This site asks a binder to handle greasy and charged chemistry side by side. Hydrophobic residues from a helix lie next to a strand whose backbone offers hydrogen bonds, and acidic side chains surround both. The target is a type II toxin-antitoxin system HicB family antitoxin from Chloroflexota, possibly just one domain of it, and the binder is a nanobody (VHH). All structures and binding effects here come from computation, so they may be mistaken.

Target sequence: MSDSITLKAETRLVDGVYWSGLSDLGLESSGDSLDMVHEELVHVVRSWIEFQDTAGTLGYSLSVIGFLDVRDETEIHLEFLEDLA

Starting nanobody: QVKLQQSGGGLVQPGGSLRLSCAASESSFNIEEWGWYRQAPGNQRELVATISKNGITNYADSVKGRFTISRDNAKNTVYLQMNNLEPGDTAVYYCNLKVYVPPRFYLKYWGQGTQVTVSS

Folding the sequences together gives this model.
Amino acid sequence: MSDSITLKAETRLVDGVYWSGLSDLGLESSGDSLDMVHEELVHVVRSWIEFQDTAGTLGYSLSVIGFLDVRDETEIHLEFLEDLA
Amino acid sequence: QVKLQQSGGGLVQPGGSLRLSCAASESSFNIEEWGWYRQAPGNQRELVATISKNGITNYADSVKGRFTISRDNAKNTVYLQMNNLEPGDTAVYYCNLKVYVPPRFYLKYWGQGTQVTVSS
């Protein structure tokens, strides 16, 4: 596999509410549990990608945060960082 | 949340064998690929082996012929059989699960890591 980028989401617990997000893209979700907040962020990111693809701006938007040469075949990977404990 | 639980590491003499296991707590599917990676102190994490949803395997040159990746889909588990171990195989080994979310989006999960030490 030759062409991919990885988005790394941070998750935090604040006053009993989980928050997860990609601060460079301004995308965030919240939820009552770790499972819920991660699932919601997946939906948020998927929707954002579809919007940017439809608008023809996905490559540009990712380049603004440092991912250069994003092409139609480039895979977009999402990982959740393990720093809640 | 999918959790990957690893087992099977330890201390072994050169020439010995170990089998690593990694089980997913659950999987709703669209499993694209399982992988094993390793990281020695002071180095970046490196690919060891992958097995795709279609059973296609890939190995790092340094482990070809000595390591075998396999899976049991009914148990949501991936394995790494490591034979003829060398001191250079000493590392923390991580399993990885890649899940496809169409149309070109992937979720990547990592196991907690297991130490493999090859020493006389």

Numbering runs sequentially along each chain, without an antibody numbering scheme. The starting design, our first running best, binds mostly through CDR3, where every edit falls. The binder's Arg104, Tyr106 and Lys108 pair their backbone with the target's strand at Ile76 and Leu78, while Phe105 and Leu107 face the hydrophobic patch.

## Trial 1: Y106F/K108D

The binder's Tyr106 lies against the target's Glu75 and His77. Lys108 touches His77 and forms a salt bridge with the target's Glu79. With both edits, predicted binding is about the same, and neither is kept.

Phe106 preserves the tyrosine's contacts, suggesting that the hydroxyl is dispensable. Asp108 hydrogen-bonds to His77 but puts a negative charge near Glu79, and the bridge from the binder's Lys98 to Glu75 disappears. Gains and losses may roughly cancel.

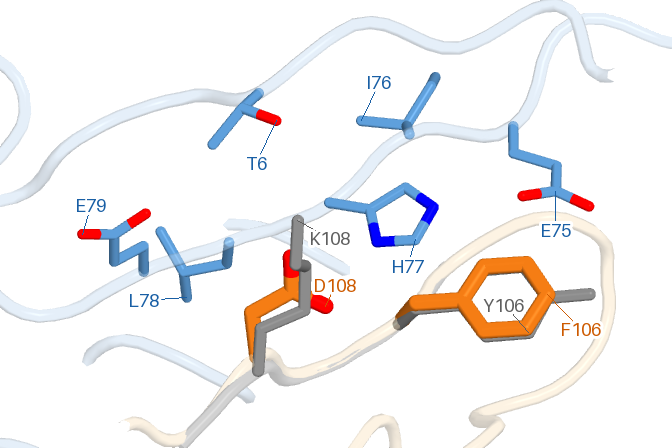
Y106F/K108D near the target's Glu75, His77 and Glu79, with old side chains gray, new ones orange and target residues blue. Dashes in these pictures mark polar contacts in a single prediction; the text follows the consensus of the predictions, so the two can differ.

## Trial 2: Y106L

This edit replaces the ring resting on the target's Glu75 and His77 with a branched aliphatic side chain. The variant is expected to be a much weaker binder and is set aside.

No reliable bound structure emerges, so there are no new contacts to inspect. Leucine may cover the strand less well in this particular loop, but the size of the loss is unexplained.

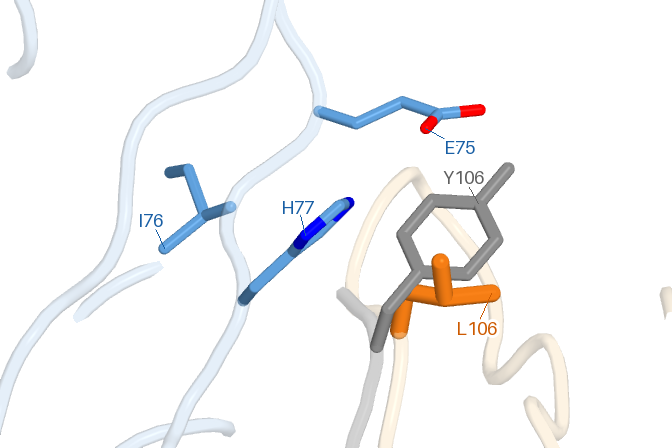
Y106L beside the target's Glu75, Ile76 and His77.

## Trial 3: F105S

The binder's Phe105 nestles among the target's Val45, Ile49, Ile76 and Leu78. Predicted binding is weaker with serine, so phenylalanine stays.

The model cannot place this variant with confidence. A small polar side chain probably leaves the hydrophobic space between helix and strand unfilled.

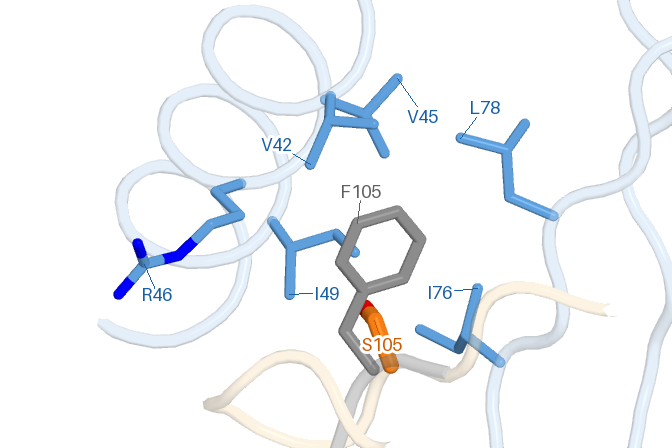
F105S among the target's Val42, Val45, Arg46, Ile49, Ile76 and Leu78.

## Trial 4: Y106L/K108D

These edits remove Tyr106's ring from the target's Glu75 and His77, and Lys108's positive charge from beside Glu79. Predicted binding is much weaker, and the pair is dropped.

The bound arrangement is again uncertain. Y106L alone produces a similar loss, so leucine is a sufficient explanation, and aspartate does not rescue it here.

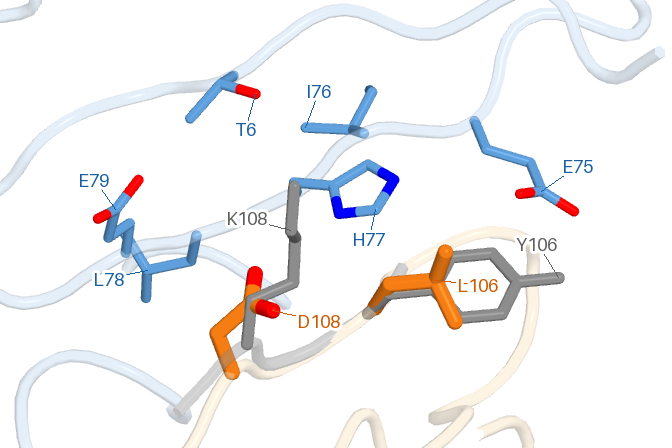
Y106L/K108D along the target's strand from Glu75 to Glu79, with Thr6 also drawn.

## Trial 5: Y106R

Arginine takes the place of the tyrosine that covers the target's Glu75 and His77. The result is expected to be a far weaker binder, leaving the running best unchanged.

One might hope for a salt bridge to Glu75, but no dependable complex appears. A long, flexible, charged side chain may be a poor fit at this point in the paired strand.

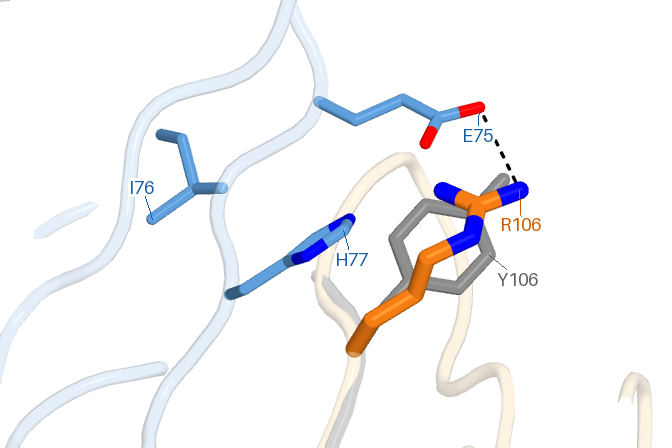
Y106R next to the target's Glu75, Ile76 and His77.

## Trial 6: R104S/F105L/Y106P/L107K

The binder's Arg104 bridges to the target's Asp53 and hydrogen-bonds to the backbone of Arg71, Asp72 and Thr74. Phe105 fills the hydrophobic patch, Tyr106 pairs with the strand, and Leu107 touches the target's Val42 and Leu78. Replacing all four makes predicted binding much weaker, and none is retained.

There is no trustworthy structure, and no single edit can be blamed. Serine lacks arginine's reach, proline has no backbone NH for strand pairing, and lysine brings charge to a greasy surface.

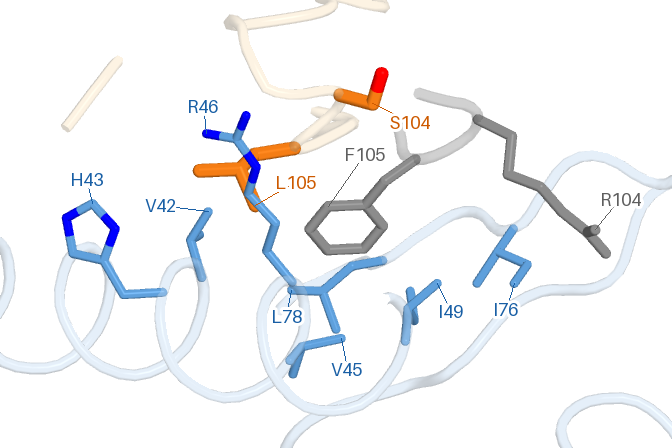
F105L/R104S laid onto the earlier design's pose, near the target's Val45, Ile49, Ile76 and Leu78.

## Trial 7: Y106F/L107N

Tyr106 sits on the target's Glu75 and His77, while Leu107 points the other way, toward Val42 and Leu78. This variant is expected to be a much weaker binder and is not kept.

Its position on the target is unresolved. Since Phe106 is tolerated in trial 1, suspicion falls on Asn107, whose amide would be costly to bury against hydrocarbon.

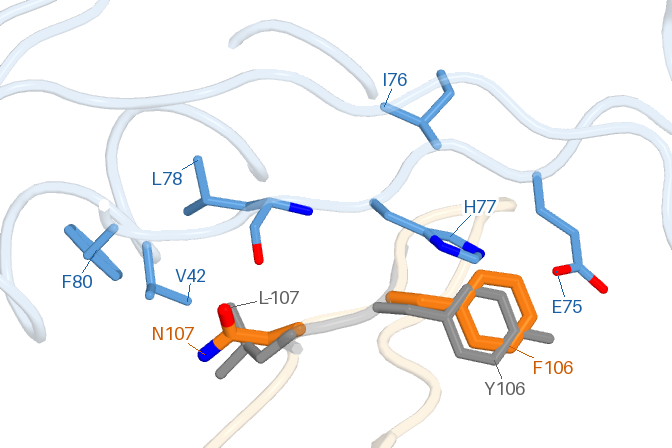
Y106F/L107N with the target's Val42, Glu75, His77, Leu78 and Phe80.

## Trial 8: L107V

The binder's leucine against the target's Val42 and Leu78 is shortened by one carbon. Predicted binding is stronger, and L107V enters the running best.

Val107 touches only Val42, but Phe105 now also reaches the target's Arg46, and the binder's Lys3 meets Asp35. Valine stays hydrophobic and favors extended backbone, so it may help the loop settle against the strand.

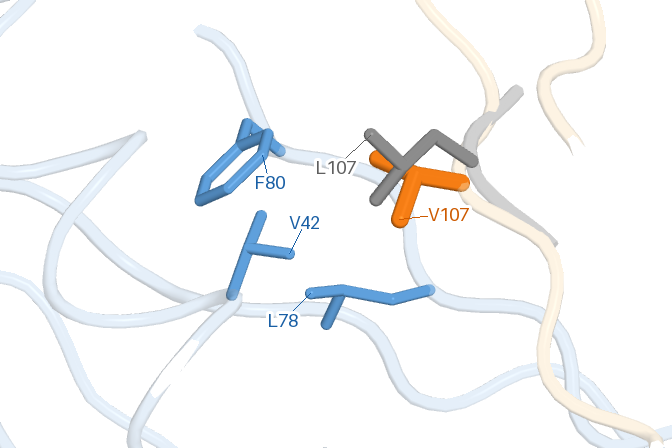
L107V facing the target's Val42, Leu78 and Phe80.

## Trial 9: V101A/P102L/R104D/F105E

The binder's Val101 rests on the target's Arg46, which Pro102 only grazes. Arg104 holds the backbone of the target's loop around Asp72, and Phe105 occupies the hydrophobic patch. Predicted binding is far weaker with these edits, so all are discarded.

No convincing complex is found. Asp104 would bring negative charge to an acidic region, and Glu105 would bury a carboxylate. Both are plausible causes, though the trial does not separate them from the other edits.

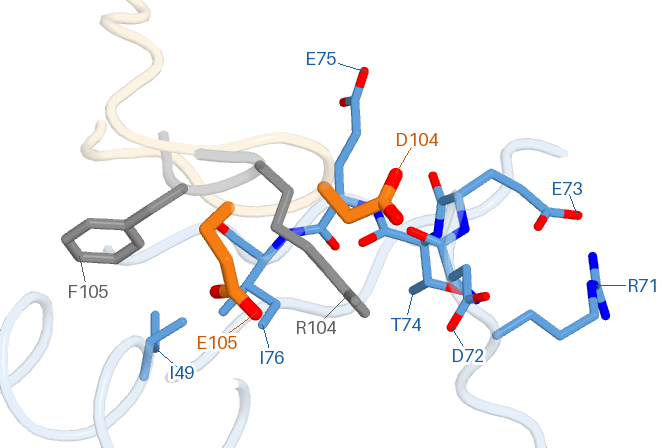
R104D/F105E laid onto the earlier design's pose, near the target's Ile49 and the stretch from Arg71 to Ile76.

## Trial 10: V107G

Glycine removes the binder's side chain that contacts the target's Val42. The design is expected to be a much weaker binder, and valine remains.

The model settles on no clear binding mode. Glycine offers no hydrophobic cover and loosens the backbone, so the benefit of valine over leucine probably involves more than being smaller.

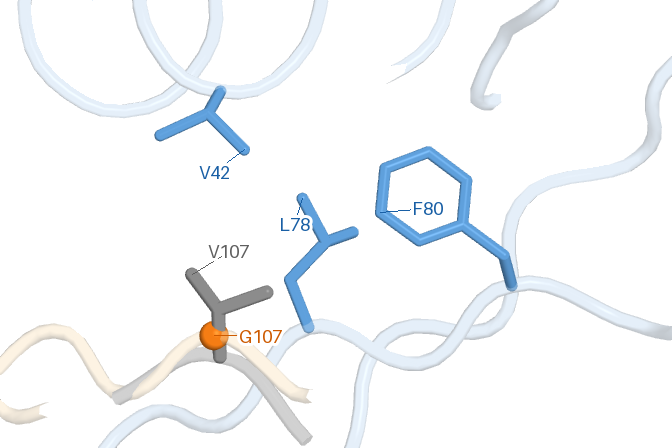
V107G near the target's Val42, Leu78 and Phe80.

## Trial 11: Y106V

Tyr106 still lies across the target's Glu75 and His77 in the running best. With valine there, predicted binding is stronger, and the edit is carried forward.

Val106 keeps the His77 contact and the backbone bonds to Ile76 and Leu78. The binder's Arg104 regains a salt bridge to the target's Asp53, and Pro103 touches Glu50, although the binder's Glu32 comes close to the like-charged Glu75. An aromatic ring is evidently optional here, and valine's preference for strands may support the pairing.

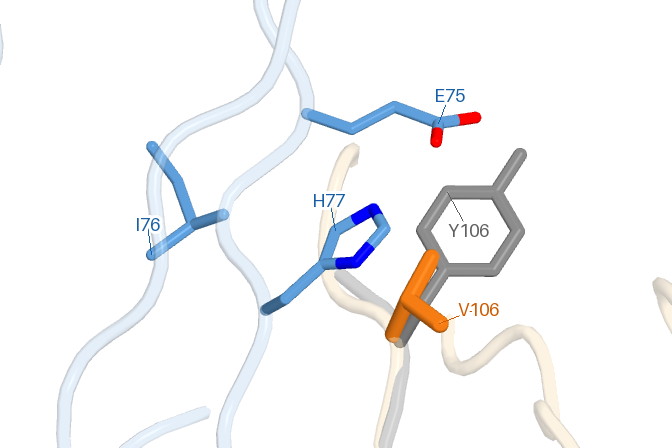
Y106V against the target's Glu75, Ile76 and His77.

## Trial 12: Y100R/P102S

The binder's Tyr100 has no steady contact with the target, and Pro102 just brushes the target's Arg46. The double variant is expected to be a stronger binder and becomes the running best.

Arg100 forms a salt bridge with the target's Glu75, and the binder's Glu32 no longer crowds that acid. Ser102 remains marginal. Elsewhere, the binder's Val101 gains contact with Val42 and Lys108 bridges to Glu79, while the Lys3 and Pro103 contacts lapse. Better charge matching is an appealing explanation, but serine could also help by relaxing the loop.

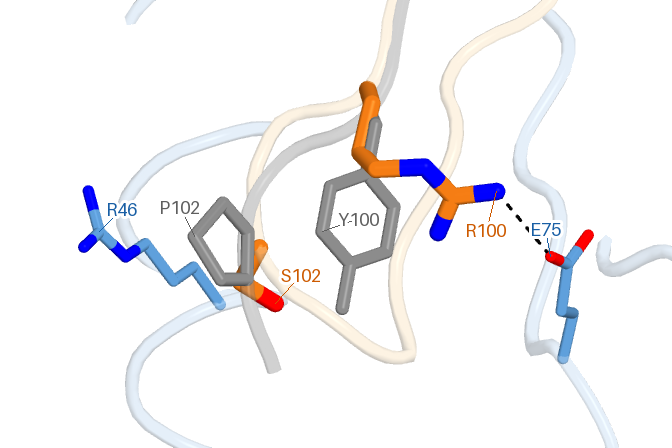
P102S/Y100R with the target's Arg46 and Glu75.

## Trial 13: V101I/P103R/V106L/K108D

The binder's Val101 touches the target's Val42 and Arg46, and Pro103 has no lasting contact. Val106 rests on His77, while Lys108 bridges to Glu79, hydrogen-bonds to Thr6 and also touches His77. Predicted binding is stronger, and all four edits are adopted.

Ile101 keeps valine's partners, and Arg103 adds a salt bridge to the target's Asp53. Leu106 covers both Glu75 and His77. Asp108 hydrogen-bonds to His77 despite nearby Glu79, and the binder's Lys98 also touches His77.

The credit cannot be divided. Notably, Leu106 and Asp108 are the same pair that fares poorly in trial 4, so their effect seems to depend on the surrounding loop.

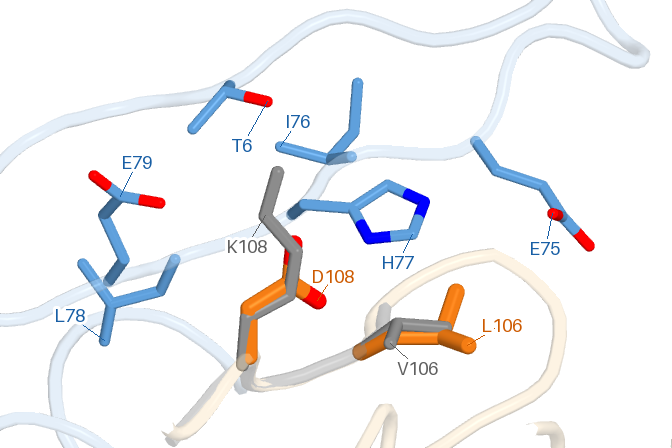
K108D/V106L along the target's strand from Glu75 to Glu79, with Thr6 also drawn.

## Trial 14: R103K

Lysine replaces the binder's Arg103, which bridges to the target's Asp53. Predicted binding is essentially unchanged, so the running best keeps arginine.

Lys103 makes no persistent contact. That particular bridge therefore seems to matter little, perhaps because Arg104 already serves Asp53, although the positive charge could still help from a distance.

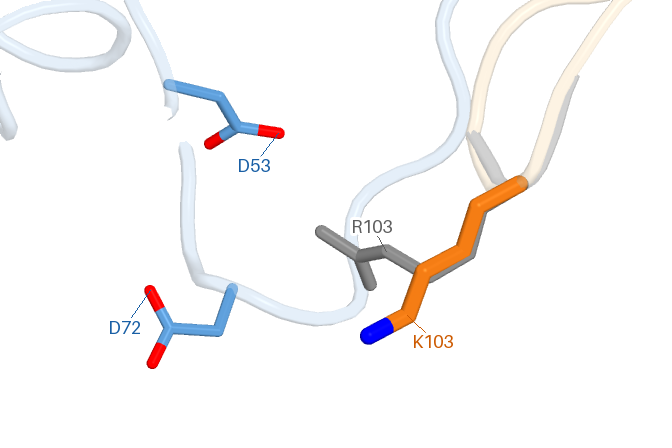
R103K near the target's Asp53 and Asp72.

## Trial 15: S102P/D108K

Both edits restore starting residues. The binder's Ser102 hardly meets the target's Arg46, while Asp108 hydrogen-bonds to His77 and sits near Glu79. The variant is expected to be a much weaker binder and is rejected.

Lys108 recovers the Glu79 salt bridge, and Arg104 gains contact with Glu75. However, the binder's Lys98, Leu106 and Val107 lose contact with His77, Glu75 and Leu78, respectively. Pro102 still only skims Arg46. Either edit might disturb how this loop sits, and an attractive charge pair does not make up for it.

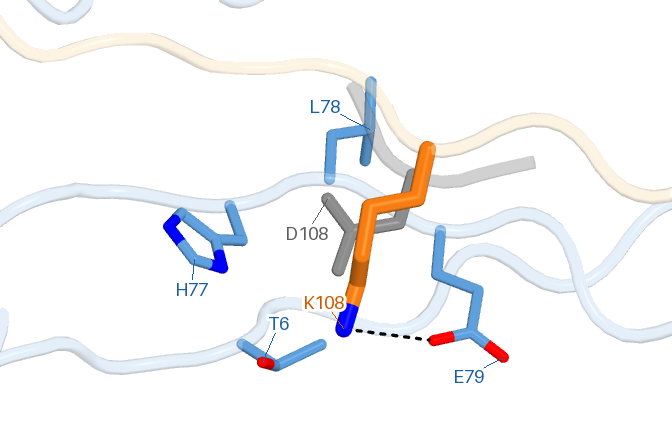
D108K among the target's Thr6, His77, Leu78 and Glu79.

## Trial 16: I101L/S102R/R104Y/V107M

The binder's Ile101 contacts the target's Val42 and Arg46, with Ser102 at the fringe of Arg46. Arg104 bridges to Asp53, touches Leu58 and Asp72, and bonds to the target's loop backbone. Val107 covers Val42 and Leu78. Predicted binding is much weaker with the four edits, and none is kept.

Tyr104 retains the backbone pairing with Ile76 and touches Glu73 but loses arginine's polar network, and Arg103's bridge to Asp53 goes too. Leu101 scarcely reaches Val42. Arg102 bridges to the target's Glu50 while crowding the positive Arg46, and Met107 extends to Phe80. Losing Arg104 is a likely cause, though it is not tested alone.

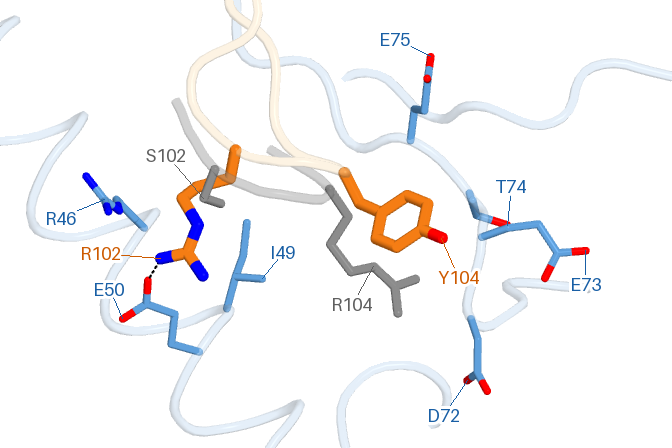
R104Y/S102R with the target's Arg46, Glu50 and the stretch from Asp72 to Glu75.

## What this target wants

The overall best is the design from trial 13, carrying Y100R/V101I/P102S/P103R/V106L/L107V/K108D. Its predicted binding is much stronger than that of the start, and its interface is modelled with confidence.

Final nanobody: QVKLQQSGGGLVQPGGSLRLSCAASESSFNIEEWGWYRQAPGNQRELVATISKNGITNYADSVKGRFTISRDNAKNTVYLQMNNLEPGDTAVYYCNLKVRISRRFLVDYWGQGTQVTVSS

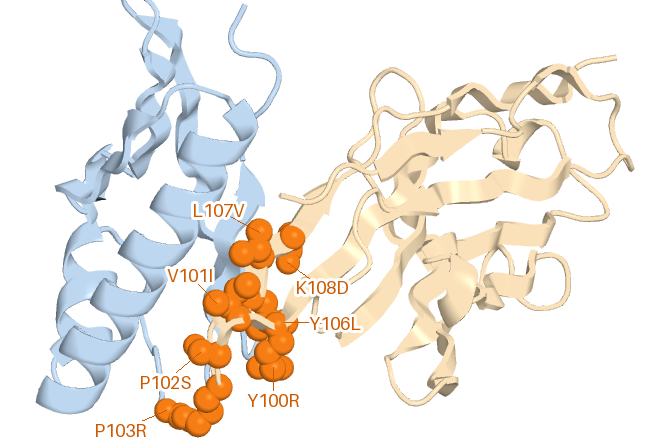
The whole final complex, with the target pale blue, the binder pale orange and side chains that differ from the start as orange spheres.

The predictions favor a CDR3 that extends the target's strand, with binder positions 104, 106 and 108 making backbone bonds to Ile76 and Leu78. On the hydrophobic face, they favor a large nonpolar residue such as Phe105, a compact one such as Val107, and valine or isoleucine at 101 against the target's Val42 and Arg46.

At the acidic rim, they favor Arg104, which reaches both Asp53 and the target's loop backbone, and designs with Arg100 opposite Glu75. Position 103 accepts arginine or lysine. Position 106 suits an uncharged side chain lying on His77, with the choice depending on its neighbors. Leucine there works only in the later loop, which includes Ser102 and Asp108, and reverting those two together is costly.

The predictions argue against polar residues at 105 or 107, glycine at 107, and arginine or proline at 106, though some of that evidence comes from combined edits. Every variant that replaces Arg104 also fares poorly, and an extra salt bridge does not appear to repay a disturbed fit along the strand.